The target is an acyltransferase from Aliarcobacter, or possibly one domain of it.

Target sequence: MVIKKSNLKRLKVGIYGNNNTLEIDENCMLRDTNIIIQGKNLKVIIKNNCEIGGATIVCAGEKSSIEIDEYCLIASNIEIRNNDGHSIFENDKLINSSSNIHISNNVWICQNVKILKGVNIGSNSVIALNALVSSGKYQDNVILAGIPAKIIKRNISWSKELPK

Starting minibinder sequence: GGPFTVHLSGVKLTKPSDILFAEIDLLTPNTLHVKVTIEINGTKKTFERTFDAGDDPDDEAAIEAAQAELERFQRRVEREKRRLQQ

The two are predicted to dock like this:
């Protein structure tokens, strides 16, 4: 576990199993956040200048990762999971293996969002309040909204500035 | 938020049965609580300490001293982890 210079308030970390990595890069602000890593050859990386208001991050299974790139703004009551927690079989074959999550740089995640296994979010995108994001690759500069989340706007940007 | 920046380095788990649990909390802008529990080769150790940078949030020297104590605490946890892995 490596945590570089960052502001941490009520962070809980549990790491179980073998060859698992947690890295939190510098200049992050994490509040009310639980990080659980359980299994083998797992990686959770939170790159520099991220803000998290409150999240549960679960990285479980084998040979999988959750990566959050630079300058993400993540609100509160967030859930990010690469794994369903229990096995589902069809004809005796596992059908719900862990799948990587990648949140590209400068993404704004609103309150009460859930991000499921196999999600790839493009840079500069916004995930709207209460969205449930299921497996898929979502392009840069979009707004995702709904349950399940869909692209509702394209070619957007955002800033922290209060709208006038 | 507080001016208190946390820098923790170097606790690695290398075996399937090894466990690390950490709780890291800014109790006040100048007071950090850290609890680390490791279980290595069936031996469980808990390290818990509160770091206090004093009452003046603009006292940079006190904050730096508290950060240095935190780094010493982390090195103590890592040394004990390595000792238990032998």
């Amino acid at each position: 576990m490596v945590i570089k210079k960052s502001n941490l308030k009520r962070l809980k970390v549990g790491i179980y199993g073998n060859n698992n990595t947690l890295e939190i890069d510098e200049n992050c602000m994490l509040r009310d956040t639980n990080i659980i890593i359980q299994g083998k050859n797992l990686k959770v990386i939170i790159k520099n200048n991220c803000e998290i208001g409150g999240a549960t991050i679960v990285c479980a299974g084998e040979k999988s990762s959750i990566e959050i790139d630079e300058y993400c703004l993540i609100a509160s009551n967030i859930e990010i999971r690469n794994n369903d927690g229990h096995s589902i079989f069809e004809n005796d074959k596992l059908i719900n293996s862990s799948s990587n999550i990648h949140i590209s740089n400068n993404v704004w995640i609103c309150q009460n969002v859930k991000i499921l296994k196999g999600v790839n979010i493009g840079s500069n995108s916004v995930i709207a309040l209460n969205a449930l994001v299921s497996s898929g690759k979502y392009q840069d500069n979009v707004i995702l909204a709904g349950i399940p989340a869909k692209i509702i706007k394209r070619n957007i940007s955002w800033s922290k500035e209060l709208p006038k | 938020g507080g001016p208190f920046t946390v820098h923790l380095s170097g606790v690695k788990l290398t075996k399937p049965s090894d466990i690390l649990f950490a709780e890291i909390d800014l109790l006040t802008p100048n007071t950090l609580h850290v609890k680390v529990t490791i279980e290595i080769n069936g031996t469980k150790k808990t390290f818990e300490r509160t770091f206090d940078a004093g009452d003046d949030p603009d006292d940079e020297a006190a904050i730096e001293a508290a950060q240095a104590e935190l780094e010493r605490f982390q090195r103590r946890v890592e040394r004990e982890k390595r000792r238990l892995q032998q």

All structures and changes in binding described here come from computational prediction, not from laboratory measurement.

The first design carries L26I, in the binder's first strand. Next to the starting sequence, this variant is predicted to bind the target worse. Binder Leu26 rests against target Lys9, but with isoleucine there the binder can no longer be placed reliably on the target, so there are no new contacts to read. Isoleucine differs from leucine by branching at the beta carbon, right beside the backbone, and that shape may fit poorly here. The starting sequence remains the working design.

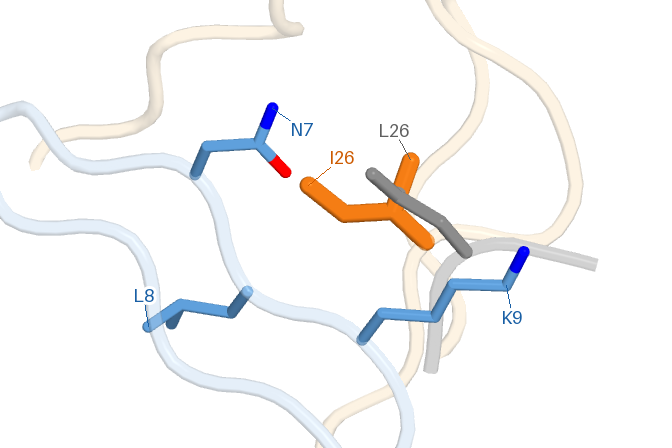
L26I is shown with the old side chain in gray, the new one in orange, and target Asn7, Leu8 and Lys9 in blue. These views use one predicted model apiece and draw its polar contacts as dashes; the text counts only contacts that most of the models share.

Against the working design, the loop mutation P16N is predicted to leave binding about the same. Binder Pro16 lies against target Asn18, and the asparagine that replaces it forms a hydrogen bond with the same residue. Polar groups give up bonds to water when they pair with each other, which may explain why the exchange brings no clear gain. The mutation is not kept.

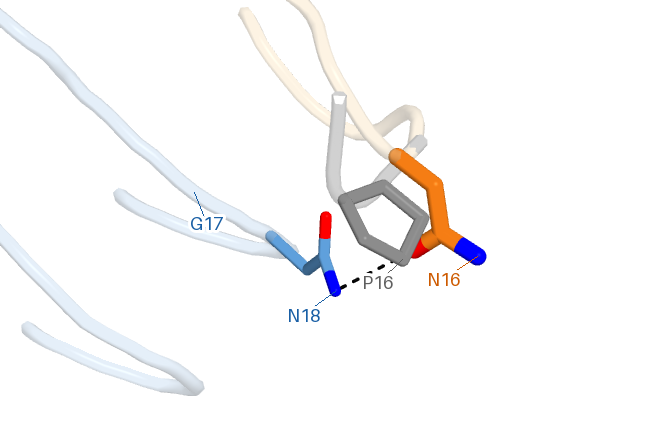
P16N is shown beside target Gly17 and Asn18.

Introducing L26Q into the binder's first strand raises its predicted affinity for the target. Where leucine leaned on target Lys9, binder Gln26 makes a backbone-to-backbone hydrogen bond with target Leu8, and binder Phe21 also gains contact with target Lys12. Such bonds are how neighboring strands pair into a sheet. The new bond does not use the glutamine side chain, so the benefit may be indirect, with a flexible, polar residue letting the strand settle against the target. L26Q joins the working design.

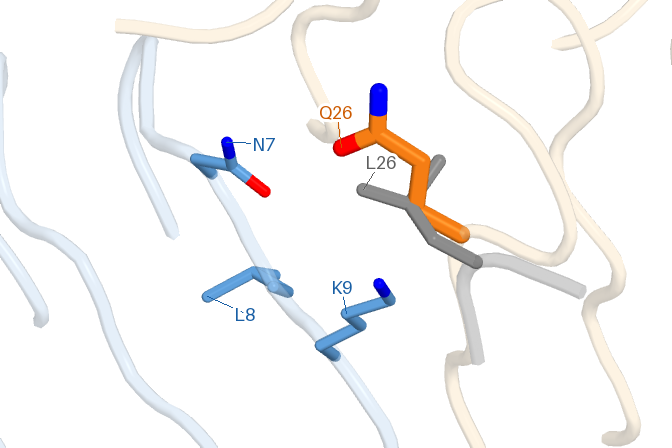
L26Q is shown with target Asn7, Leu8 and Lys9.

Compared with this new working design, the L8V variant is predicted to bind about equally well. Binder Leu8, in the loop ahead of the first strand, sits against target Met1. Valine keeps that contact and adds a backbone hydrogen bond to the same residue. Either hydrophobic side chain seems an adequate partner for methionine, and the working design retains leucine.

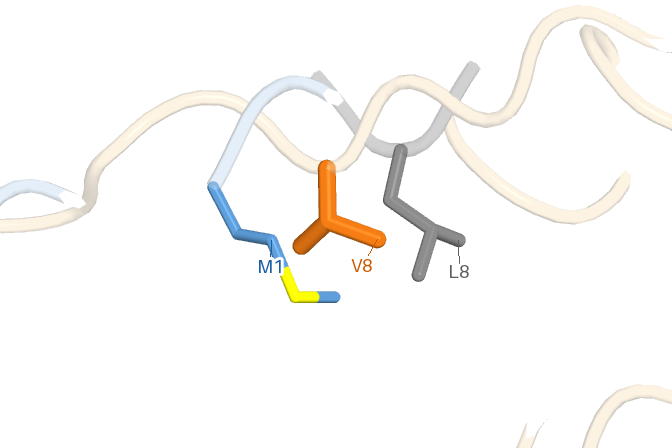
L8V is shown next to target Met1.

L32F, in the binder's second strand, is predicted to make a poorer binder than the working design. Binder Leu32 only grazes target Leu8, and phenylalanine finds no consistent target contact. Elsewhere, binder Thr5 gains contact with target Ser6, and binder Leu8 gains a backbone hydrogen bond with target Ile3. However, binder Leu8 loses its packing against target Met1, as does binder Ile24 against target Leu11. The larger ring may shift its neighbors enough to disturb these hydrophobic contacts. The mutation is dropped.

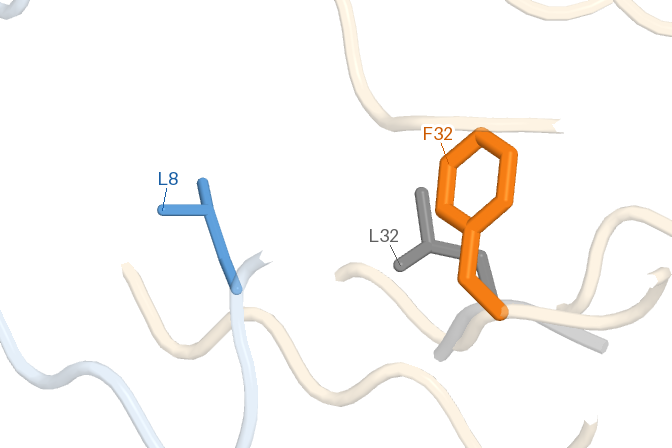
L32F is shown near target Leu8.

Introducing I19R and D25F together into the first strand keeps the predicted affinity about where it is. Binder Arg19 lies against target Tyr16, just as isoleucine did. Binder Phe25 still touches target Arg10 but lacks the aspartate's hydrogen bond to that residue's backbone. Binder Glu23 gains packing and a salt bridge with target Lys12, while binder Phe21 loses contact with target Lys12 and Val13, and binder Ile24 loses its backbone bond to target Arg10. The gains and losses may cancel, although the effect of each mutation alone is unknown. Neither is carried forward.

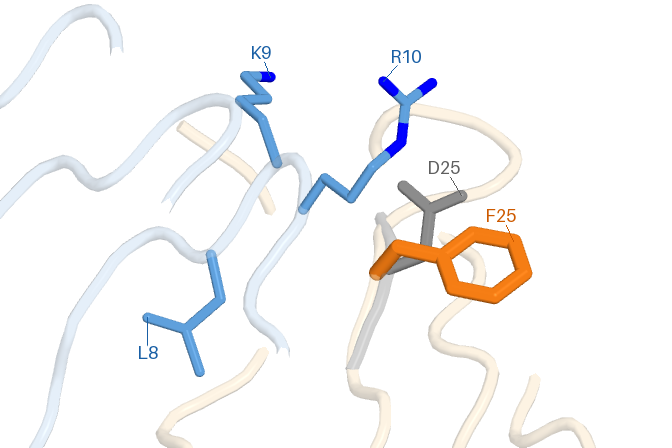
D25F is shown with target Leu8, Lys9 and Arg10.

Next to the working design, a variant with G2S, near the binder's N terminus, is expected to bind about as well. Binder Gly2 brushes target Asn7, whereas serine forms a hydrogen bond to the backbone of target Ser6. Binder Val6 and Glu23 gain contact with target Ile3 and Lys12, respectively, and binder Leu8 gains a backbone bond to target Met1, while binder Pro16 parts from target Asn18. The contacts do not explain why these additions bring no benefit. Glycine stays.

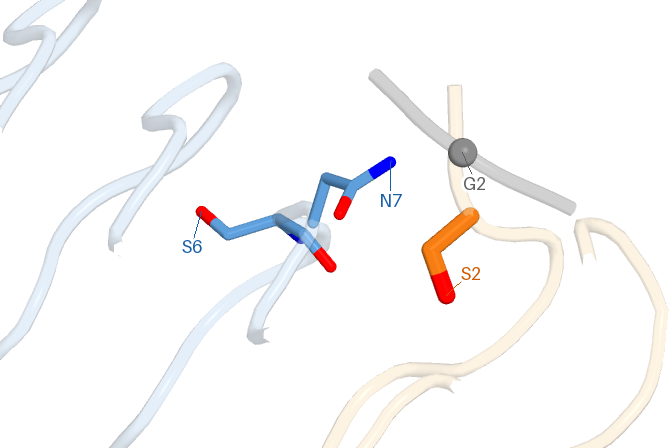
G2S is shown beside target Ser6 and Asn7.

The next design combines E23M and D25E in the first strand and is predicted to be a poorer binder than the working design. Binder Glu23 has only slight contact with target Leu11 and Lys12, and methionine settles against that lysine. Binder Glu25 forms a salt bridge with target Arg10, replacing the aspartate's packing and its hydrogen bond to the arginine's backbone. Binder Gly2, Leu8 and Gln26 gain hydrogen bonds to the target backbone, but binder Ile24 loses its bond to target Arg10, and binder Thr5 and Pro16 lose contact with target Lys5 and Asn18. The shorter aspartate may suit this spot better, though either mutation could be responsible. Both are discarded.

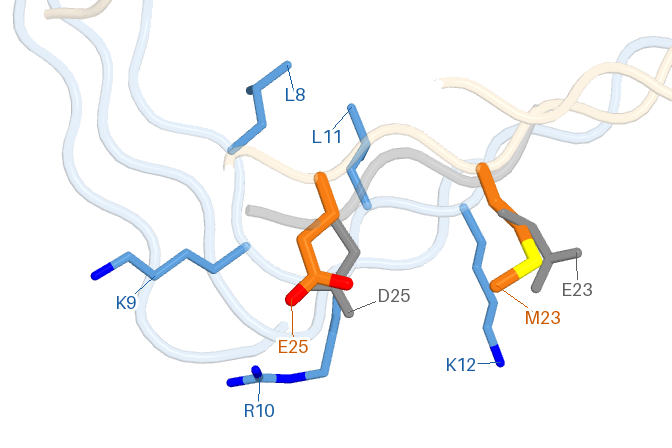
E23M and D25E are shown along target Leu8, Lys9, Arg10, Leu11 and Lys12.

Putting T5K into the binder's N-terminal loop leaves its computed affinity essentially unchanged. Binder Thr5 lies against target Lys4 and Lys5. The longer lysine touches target Lys5 and Ser6 and reaches target Asn27 with a hydrogen bond. The cost of fixing a flexible, positive side chain near other lysines may offset that bond. The working design keeps threonine.

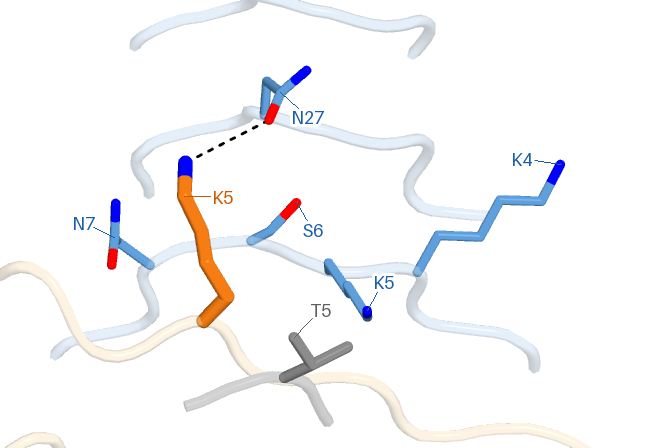
T5K is shown with target Lys4, Lys5, Ser6, Asn7 and Asn27.

Relative to the working design, the variant with L20Y and I24D, both in the first strand, is predicted to bind far worse. Binder Leu20 pairs its backbone with target Ile15. Binder Ile24 does the same with target Arg10 and Leu11, and it also nestles against target Leu8 and Leu11. The variant has no dependable modelled position on the target. Placing a charged aspartate against those leucines is a plausible cause, since they cannot replace the water it would shed, but the bulky tyrosine may also contribute. Neither mutation is kept.

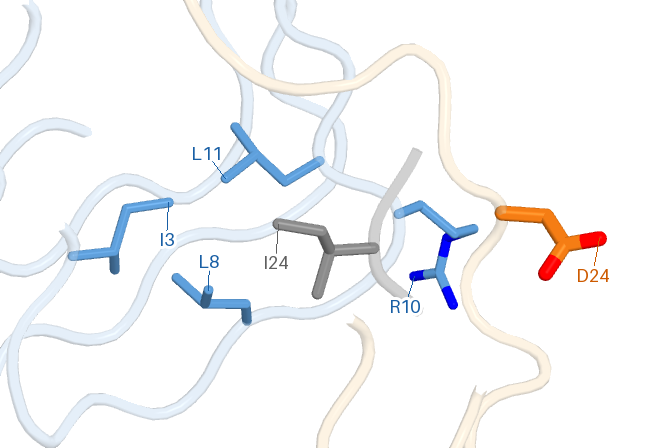
I24D is shown with the variant laid onto the earlier design's pose, near target Ile3, Leu8, Arg10 and Leu11.

Against the working design, Q26V is predicted to weaken binding. Binder Val26 preserves the backbone hydrogen bond with target Leu8 and adds packing against target Asn7 and Leu8. Binder Leu8 gains a backbone bond to target Met1, and binder Glu23 meets target Lys12. However, binder Ile24 loses its backbone bond to target Arg10, and binder Thr5 and Pro16 lose contact with target Lys5 and Asn18. The backbone bond at position 26 is evidently not the whole of glutamine's advantage. Valine is beta-branched like isoleucine, which supports the idea that this shape is unwelcome here. Glutamine stays.

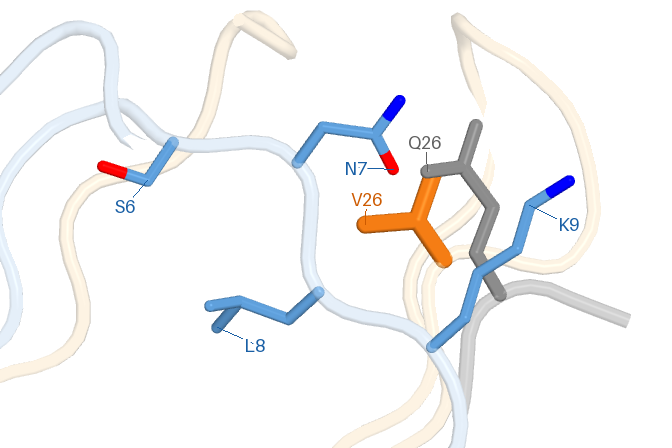
Q26V is shown with target Ser6, Asn7, Leu8 and Lys9.

Introducing the loop mutations H7N and P16L together greatly raises the predicted affinity. Binder position 7 remains peripheral, with histidine skimming target Val2 and Ile3 and asparagine skimming target Met1 and Val2. At binder position 16, proline's contact with target Asn18 gives way to leucine's with target Gly39, whose lack of a side chain may leave room for a larger neighbor. New backbone hydrogen bonds join binder Gly2 to target Ser6, binder Leu8 to target Met1, and binder Asp18 to target Gly17. Binder Thr5 loses contact with target Lys5, and binder Ile24 loses its backbone bond to target Arg10, so those losses, also seen in poorer designs, need not be harmful.

Removing proline may free the backbone to extend its pairing with the target, but P16N also removed it without benefit. Leucine's nonpolar reach or the change at position 7 may therefore matter, and this design cannot separate them. Both mutations enter the working design.

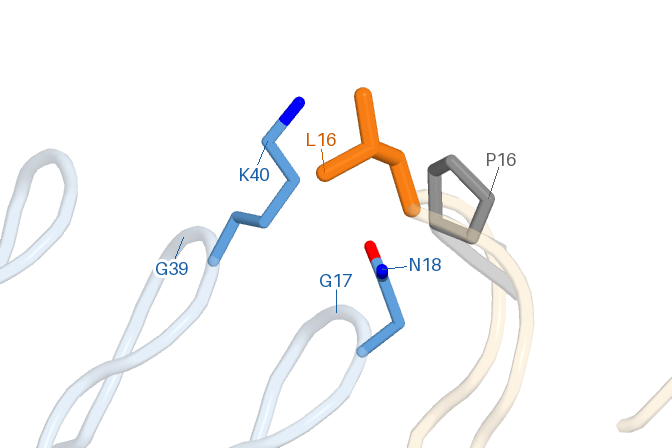
P16L is shown with target Gly17, Asn18, Gly39 and Lys40.

Next to the updated working design, the T14D variant is predicted to bind equally well. This binder loop position makes only glancing contact with target Asn18, whether it holds threonine or aspartate. The added charge probably stays in water, where it has little influence on the interface. The mutation is not adopted.

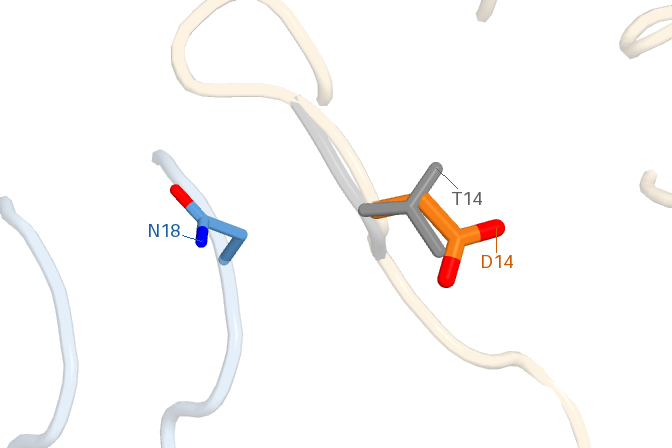
T14D is shown near target Asn18.

Together, T5D and N7Y in the N-terminal loop are predicted to make a far poorer binder than the working design. Binder Thr5 rests on target Lys4, whereas aspartate touches target Lys5 and forms a hydrogen bond to its backbone. Binder Tyr7 lies against target Val2, where asparagine only skimmed target Met1 and Val2. Although these local contacts look reasonable, binder Ser9 loses its backbone hydrogen bond with target Met1. The loop may accommodate the new side chains at the expense of its hold on the target's N terminus, but neither mutation can be singled out. Both are dropped.

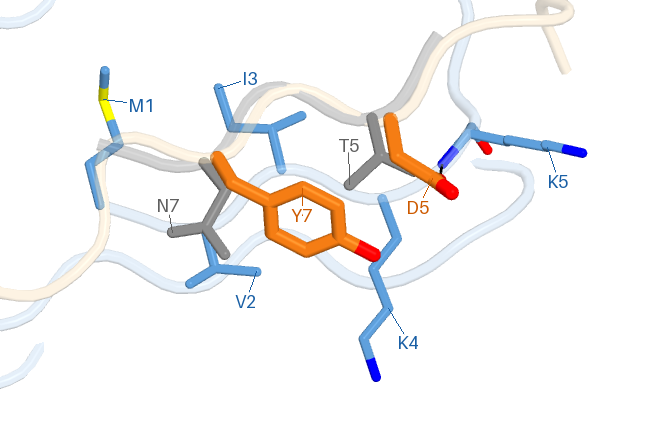
T5D and N7Y are shown along target Met1, Val2, Ile3, Lys4 and Lys5.

Introducing F21I into the first strand raises the binder's predicted affinity. Binder Phe21 presses against target Lys12 and Val13, while the smaller isoleucine makes only light contact with target Lys12, Val13, Gly14 and Tyr16. Binder Glu23, on the same face of the strand, now lies against target Lys12. That contact also appears in designs that bring no gain, so it is an incomplete explanation. Isoleucine generally favors strand conformations and may steady the pairing at this position. F21I is kept.

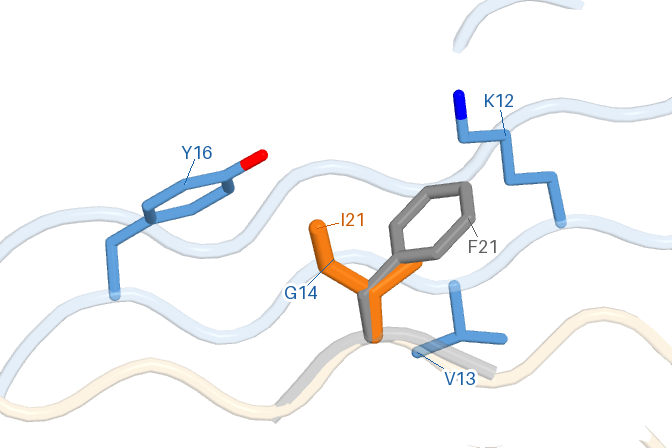
F21I is shown with target Lys12, Val13, Gly14 and Tyr16.

The best design overall carries H7N, P16L, F21I and L26Q. It is predicted to bind far better than the starting minibinder, and its interface is modelled with confidence.

Final sequence: GGPFTVNLSGVKLTKLSDILIAEIDQLTPNTLHVKVTIEINGTKKTFERTFDAGDDPDDEAAIEAAQAELERFQRRVEREKRRLQQ

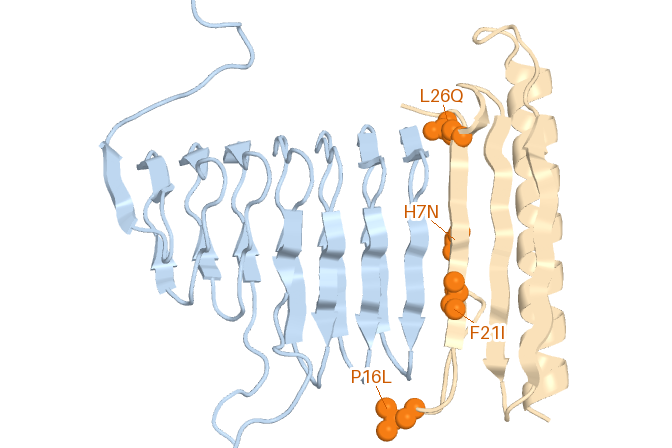
The whole final complex is shown with the target in pale blue, the binder in pale orange, and the side chains that differ from the start as orange spheres.

For this target, the predictions favor a binder that pairs backbone to backbone along an extended stretch. Binder Asp18, Leu20, Ala22, Ile24 and Gln26 bond with target Gly17, Ile15, Val13, Leu11 and Leu8, respectively, while binder Gly2, Val6, Leu8 and Ser9 hold the target's N-terminal segment. Hydrophobic side chains accompany this pairing, with binder Ile24 against target Leu8 and Leu11, binder Leu13 against target Ile15, and leucine or valine at binder position 8 against target Met1.

Among the binder residues tried, the predictions prefer flexible, polar glutamine at 26, isoleucine over phenylalanine at 21, and leucine at 16 together with asparagine at 7. They disfavor beta-branched residues at 26, phenylalanine at 32, and the combination of E23M with D25E. The changes they most strongly advise against are L20Y with I24D, and T5D with N7Y. An added hydrogen bond or salt bridge does not reliably improve predicted binding, so each side chain is best judged by its effect on the pairing and packing of the whole interface.